A tryptophan on a helix, with both hydrophobic and acidic residues nearby, is the landmark of this site on a DUF4296 domain-containing protein. The binder is a nanobody, numbered sequentially along its chain rather than by an antibody scheme. Every structure and outcome here is a prediction, with no measurement behind it.

Target: MVQRLAVLGLAVLIIAGCKKQEQTKFTPPPDGKVTKELADKYIKAAKALELAIVRHQTYIRDFMRRFKIDSLSQLQDTAFIREHPEVMDAWQRLQRRWKEAEQDAYRRAGLTEDAFNWIGMALTDTINADIREYVQKALTAE

Starting nanobody: QVQLQESGGGLVQAGGSLRLSCAASGNISLLYLMGWYRQAPGKEREFVAAIKLFGSTFYADSVKGRFTISRDNAKNTVYLQMNSLKPEDTAVYYCASLLVGYWGQGTQVTVSS

Backbone model:
């Protein structure tokens, strides 16, 4: 629900994504296979995302406590928003912070966002069953 | 680990709508990339839609404009709103954690002509 309001942040990221002009465009392998090299980068990105998610959940919890919000769905309440413009400003800053952390996770792993998304979808293909198992073990290991 | 339970399937006339739900539990990081796949009889499982924990959605071309994926992170639930259904949408629909390649048991959607 509240994610709809955050979509504006996604449009801003597309514009700010021009700083990605230093990154190589990803072209999916024509055979649809996820190589071990791509899988290792995917694992690295996923582990970095895990850390970013934990931190961002803390920022959201602190935001909700600061503004006495019981549910993020309140950010769709027109009367609430009108009375509290500072809440929307803070929320938008959180959304931008998340997008930056997410992009940093991809970049540090040597992936573009398009590559990460493609790998996730490609891992469900039966041609990638063995490499999928490799990824699963790495991401669910203690 | 991840547990996924789909619901909301059923029989509907062509042009109709259905809303699927996926109740998820487990480590939140493993629920980062969630989605829906479907498998029609005699066909390979195919991608339908996916959603990230804090934002982006993406769709197969065959469902763009007709299906909407969403999630409620407070309830750890992912939804698939299916509008303008066609007989070729008939399939078992699976909720998935794409990051780890895990699927639920599936829910049958049947679209009659």
């Amino acid at each position: 629900m509240v994610q709809r309001l955050a979509v504006l942040g996604l449009a801003v990221l597309i514009i700010a994504g021009c700083k990605k002009q230093e990154q190589t465009k990803f072209t999916p392998p024509p055979d649809g296979k996820v190589t071990k090299e791509l899988a290792d980068k995917y694992i690295k990105a996923a582990k970095a995302l895990e850390l970013a998610i934990v931190r961002h959940q803390t920022y959201i919890r602190d935001f909700m406590r600061r503004f006495k919000i019981d549910s993020l769905s309140q950010l769709q309440d027109t009367a609430f928003i009108r009375e509290h413009p500072e809440v929307m400003d803070a929320w938008q800053r959180l959304q931008r912070r998340w997008k930056e952390a997410e992009q940093d996770a991809y970049r540090r792993a040597g992936l573009t966002e398009d590559a990460f998304n493609w790998i996730g979808m490609a891992l469900t293909d039966t041609i990638n069953a063995d490499i999928r198992e490799y990824v699963q073990k790495a991401l669910t290991a203690e | 680990q991840v547990q996924l339970q789909e619901s909301g399937g059923g029989l509907v006339q062509a042009g109709g709508s259905l809303r699927l739900s996926c109740a998820a539990s487990g480590n939140i990081s493993l629920l980062y990339l969630m989605g829906w796949y479907r498998q029609a009889p005699g066909k390979e499982r195919e991608f339908v839609a996916a959603i990230k924990l804090f934002g982006s959605t993406f769709y197969a071309d065959s469902v763009k404009g007709r299906f909407t994926i969403s999630r409620d992170n407070a309830k750890n639930t992912v939804y698939l709103q299916m509008n303008s259904l066609k007989p070729e949408d008939t399939a078992v629909y699976y909720c998935a954690s794409l990051l780890v390649g895990y699927w639920g048991q599936g829910t049958q959607v049947t679209v009659s002509s």

Each mutant is made from and compared with the reference, the best design so far. CDR1, CDR2 and CDR3 are the nanobody's binding loops.

## K52R

Does K52R, in CDR2, improve or worsen predicted binding? It worsens it. The lysine forms salt bridges with target E102 and E113 and hydrogen bonds with Y106 and N117. Arginine keeps all of these and adds packing against E113, so the contacts do not explain the loss.

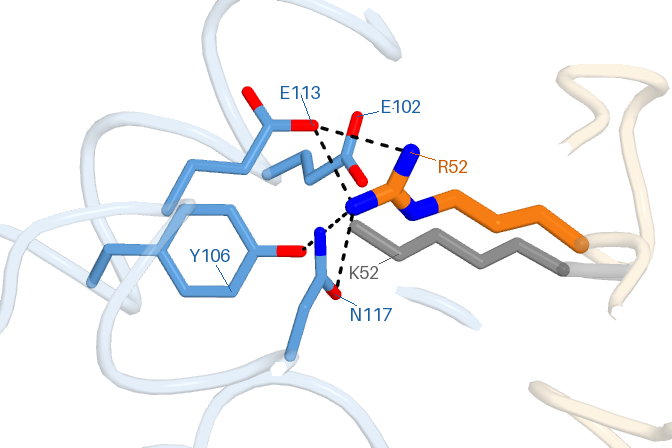
K52R beside target E102, Y106, E113 and N117, with the old side chain gray, the new one orange and target residues blue. Here and below, any dashes link polar atoms that lie close in one sampled model; the text goes by what most predictions agree on, which may be fewer bonds.

## L99P

Is L99P, in CDR3, expected to strengthen binding? No, binding should get weaker. Proline keeps leucine's contacts with target Y42 and L139 but loses A46. Binder G101 also loses its backbone hydrogen bond to target Q136, and binder W103 leaves target R132. Despite a new hydrogen bond from binder S29 to target E50, the rigid proline may suit this loop poorly.

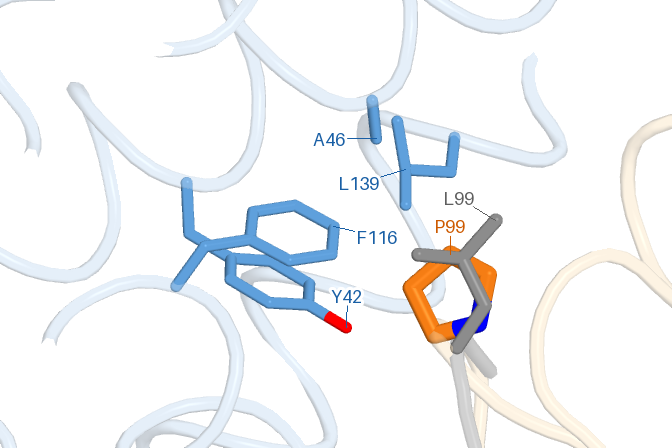
L99P with target Y42, A46, F116 and L139.

## Y32N

Would Y32N, in CDR1, tighten or loosen the modelled grip? It loosens it greatly. Tyrosine rests against target L49, I53, W98 and F116 while hydrogen bonding to E102 and Y106. Asparagine retains only I53, and is probably too short to span the hydrophobic and polar partners.

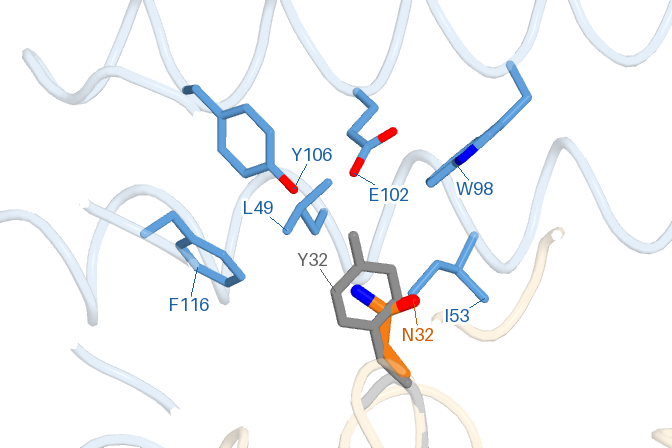
Y32N with target L49, I53, W98, E102, Y106 and F116.

## I28F

Should the I28F mutant bind worse than the reference? Yes, it is predicted to. Both side chains lie against target Q57 from CDR1. The larger ring gains no partner, though the contacts give no clear reason for the decline.

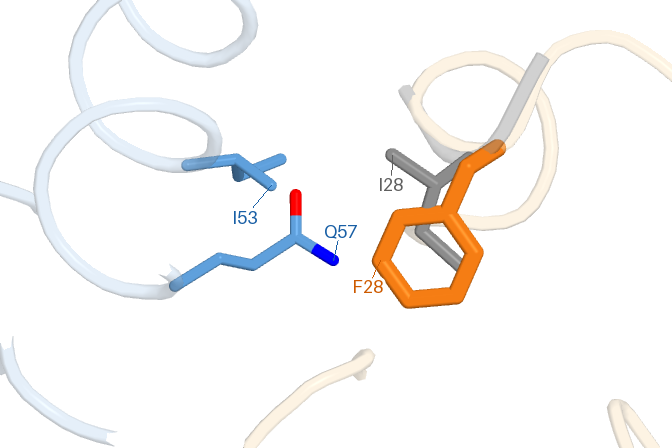
I28F with target I53 and Q57.

## S56G

What does S56G, in CDR2, do to the computed strength of the complex? It strengthens it, and this mutant becomes the reference. Serine only grazes target K99, glycine makes no lasting contact, and binder K52 loses its salt bridge to target E102. These contacts cannot account for the gain; perhaps glycine lets the loop bend more easily.

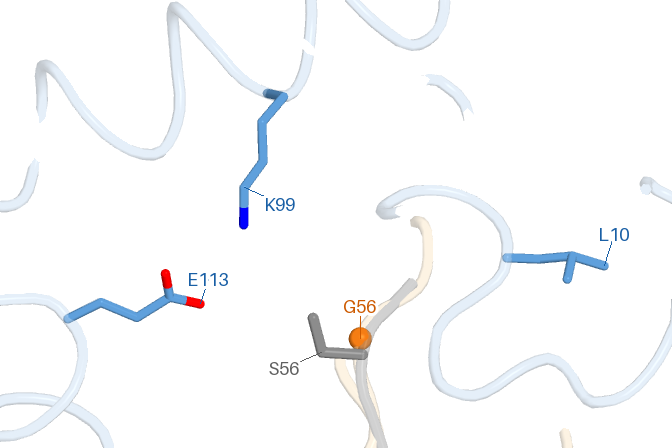
S56G with target L10, K99 and E113.

## F54N

Does F54N improve or worsen predicted binding? It worsens it severely. This CDR2 phenylalanine sits against target I53, H56, I60 and W98, a largely hydrophobic patch that a small polar amide probably covers poorly. The mutant cannot be placed reliably on the target, so its own contacts are unknown.

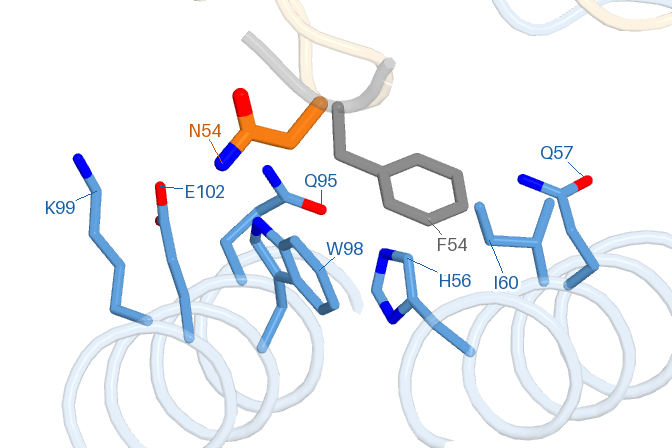
F54N with target H56, I60, W98 and their neighbours.

## Y102T

Does Y102T, in CDR3, strengthen modelled binding? No, it stays about the same, and the mutation is not kept. Tyrosine and threonine both just brush target Q136. Binder F54 loses contact with target I60, at no evident cost.

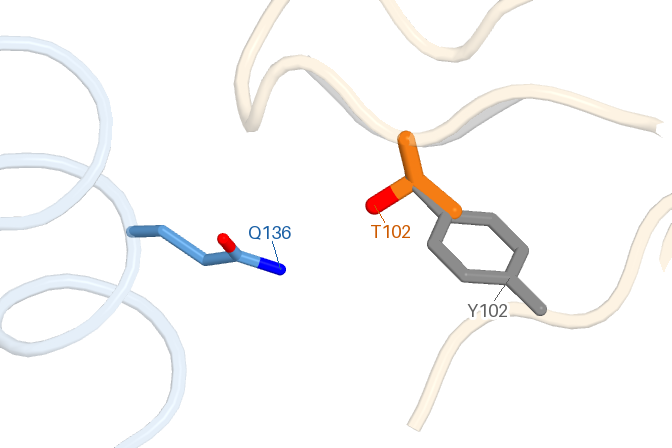
Y102T with target Q136.

## L99G

Would L99G tighten or loosen the predicted grip? It tightens it, and the reference now carries S56G+L99G. In the outgoing reference, leucine touches target Y42, A46, F116 and L139. Glycine gives these up, and binder V100 also leaves target L139.

In exchange, the backbone of binder G99 hydrogen bonds to the backbone of target G120 and to target T124. Removing the side chain plausibly lets CDR3 come close enough to form these bonds.

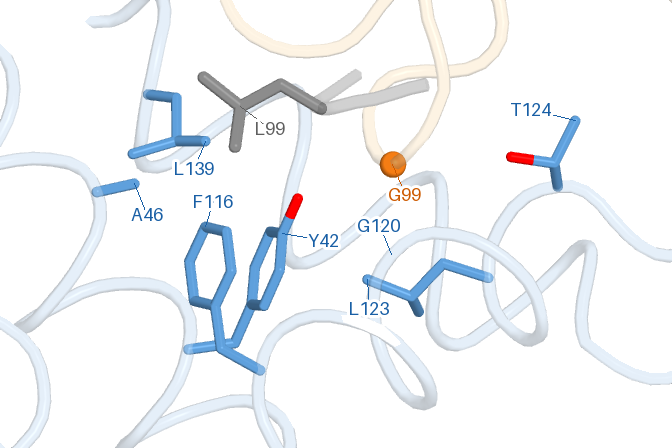
L99G with target Y42, A46, F116, G120, T124 and L139.

## Y32L

Should the Y32L mutant bind worse than the reference? Yes, that is the prediction. Leucine contacts target A46 and L49, but loses I53, W98, F116 and both of tyrosine's hydrogen bonds. New packing by binder I28 and L30 does not compensate, suggesting that this position needs more than hydrophobicity.

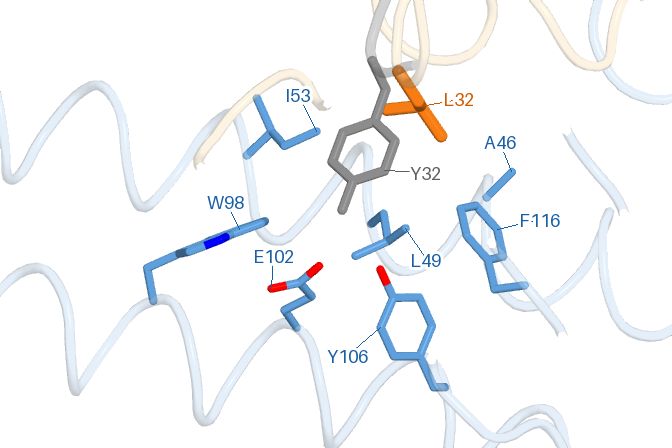
Y32L with target A46, L49, I53, W98, E102, Y106 and F116.

## I28V

What does I28V do to the computed strength of the complex? Nothing notable, so the reference keeps isoleucine. That residue now leans on target I53, whereas the shorter valine only skims I53 and Q57. This packing seems to contribute little.

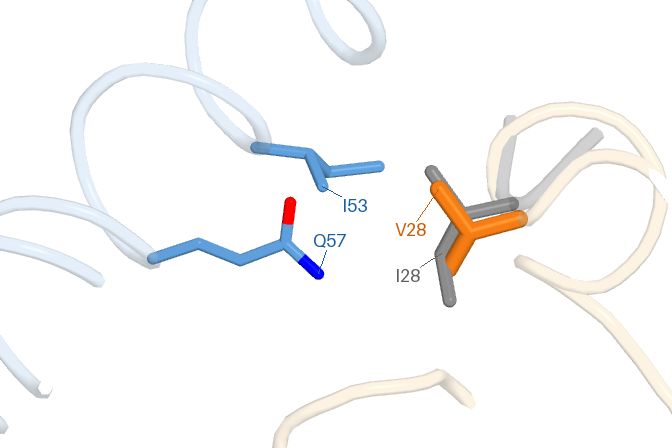
I28V with target I53 and Q57.

## Y32R

Is predicted binding better or worse with Y32R? It is worse. Arginine's long chain still reaches target L49, I53 and F116, and it hydrogen bonds to Y42. However, the contacts with target W98, E102 and Y106 disappear, as does the bond from binder K52 to target N117. Length apparently replaces only part of what tyrosine provides.

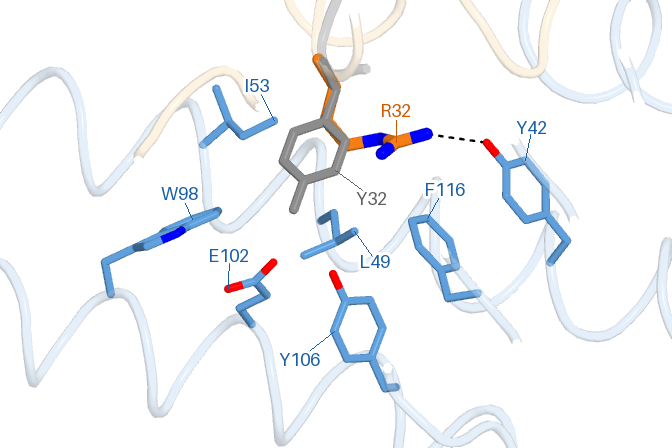
Y32R with target Y42, L49, I53, W98, E102, Y106 and F116.

## F54M

Is F54M expected to strengthen binding? No, it should weaken it. Methionine keeps target W98 but loses I53, H56 and I60, while binder Y32 loses its own contact with W98. A flexible hydrophobic chain seems to cover this patch less well than a broad ring.

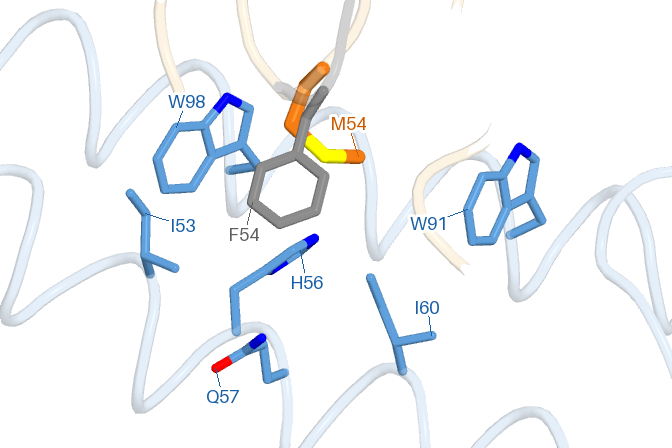
F54M with target I53, H56, Q57, I60, W91 and W98.

## Y32T

Would Y32T tighten or loosen the modelled grip? It loosens it sharply. Of tyrosine's packing and hydrogen bonds, only a faint touch on target I53 remains. Threonine has a hydroxyl too, but presumably holds it too near the backbone to reach target E102 and Y106.

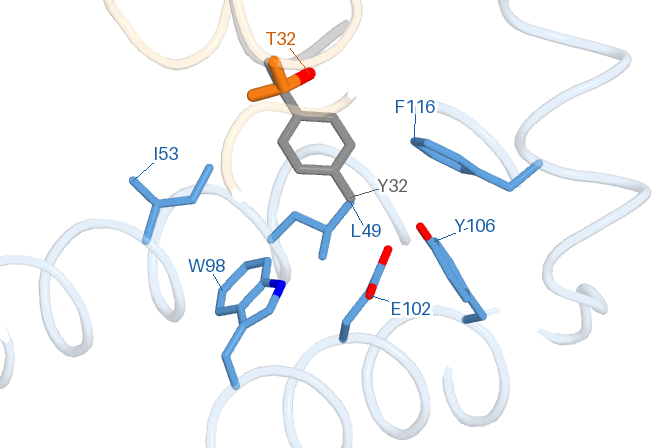
Y32T with target L49, I53, W98, E102, Y106 and F116.

## Y32V

Should the Y32V mutant bind worse than the reference? Yes, far worse in the prediction. Valine hardly reaches target L49 and I53 and forms neither hydrogen bond, although binder L30 gains contact with target L139. The short asparagine, threonine and valine all cost more than leucine or arginine, which suggests that reach matters here.

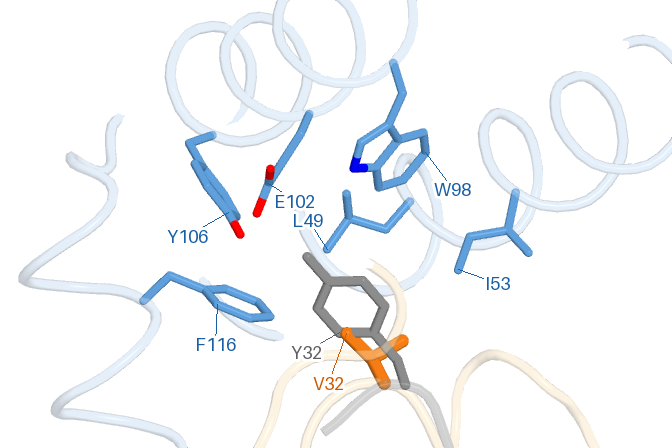
Y32V with target L49, I53, W98, E102, Y106 and F116.

## Y102V

What does Y102V do to the predicted strength of the complex? It weakens it greatly. In this reference tyrosine lies against target Q136, while valine holds no stable contact. Threonine was tolerated before L99G, so the altered loop may depend more on this position, but that lost contact hardly explains so large a drop.

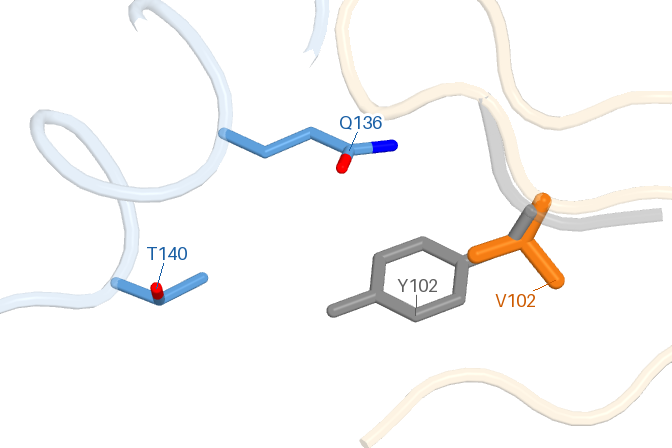
Y102V with target Q136 and T140.

## F58W

Does F58W, in CDR2, improve or worsen computed binding? It improves it, making S56G+F58W+L99G the reference. Tryptophan keeps phenylalanine's contact with target N117 and extends to M121. The larger ring probably helps by burying more of that hydrophobic methionine.

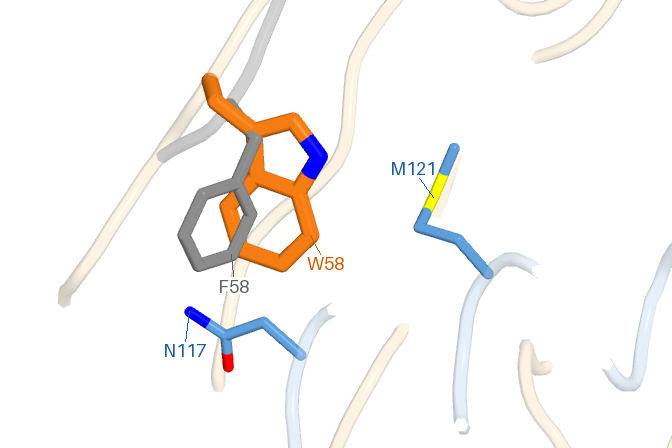
F58W with target N117 and M121.

## L33R

Does L33R, in CDR1, strengthen predicted binding? No, it becomes much weaker. Leucine fits against target G120, whereas arginine hydrogen bonds to N117. Binder Y32 and K52 both lose their bonds to target Y106, and Y32 also loses target F116. The long, charged side chain appears to disrupt its neighbours.

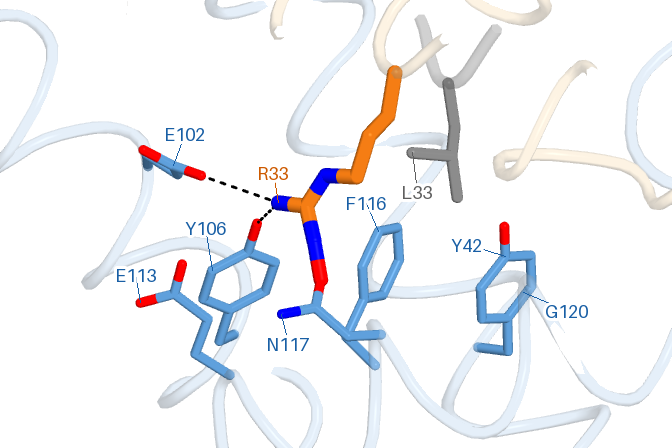
L33R with target Y106, F116, N117, G120 and nearby residues.

## Y102D

Would Y102D tighten or loosen the expected grip? It loosens it. Tyrosine now touches target Q136 and T140 only lightly. Aspartate gains a hydrogen bond to Q136, and binder L98 gains packing against target G120, so the contacts leave this decline unexplained.

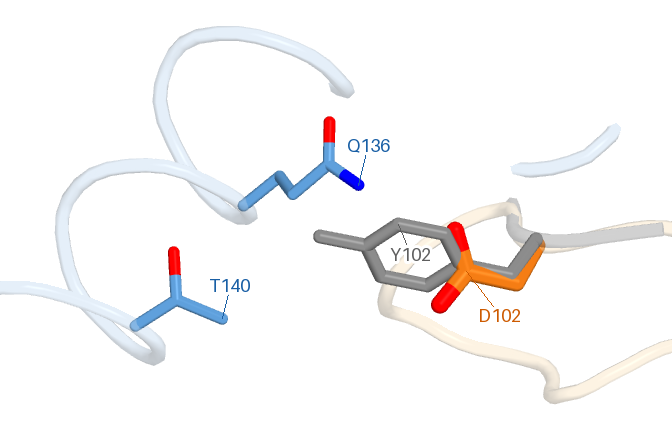
Y102D with target Q136 and T140.

## What the target wants

The best design overall is S56G+F58W+L99G. It has a confidently modelled interface and is predicted to bind far better than the starting nanobody.

Final nanobody: QVQLQESGGGLVQAGGSLRLSCAASGNISLLYLMGWYRQAPGKEREFVAAIKLFGGTWYADSVKGRFTISRDNAKNTVYLQMNSLKPEDTAVYYCASLGVGYWGQGTQVTVSS

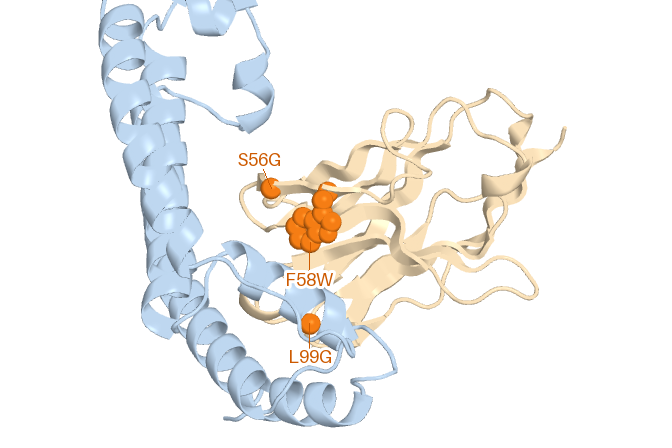
The whole final complex, with the target pale blue, the binder pale orange and the mutations S56G+F58W+L99G as orange spheres.

The predictions favor aromatic side chains around target W98. Tyrosine at binder position 32 combines hydrophobic packing with hydrogen bonds to target E102 and Y106, and phenylalanine at binder 54 covers target I53, H56, I60 and W98. Nearby, they favor lysine at binder 52 for target E102 and E113, leucine at binder 33 against target G120, and tryptophan at binder 58 over target N117 and M121. Glycine is preferred at binder 99, where the backbone bonds to target G120 and T124, and for less clear reasons at binder 56.

On the binder, the same predictions argue against replacing Y32 or F54, especially with short side chains, and against arginine at 33 or 52, proline at 99 and phenylalanine at 28. Position 102 is best left as tyrosine: its contacts look minor, yet with G99 in place, valine and aspartate both weaken predicted binding.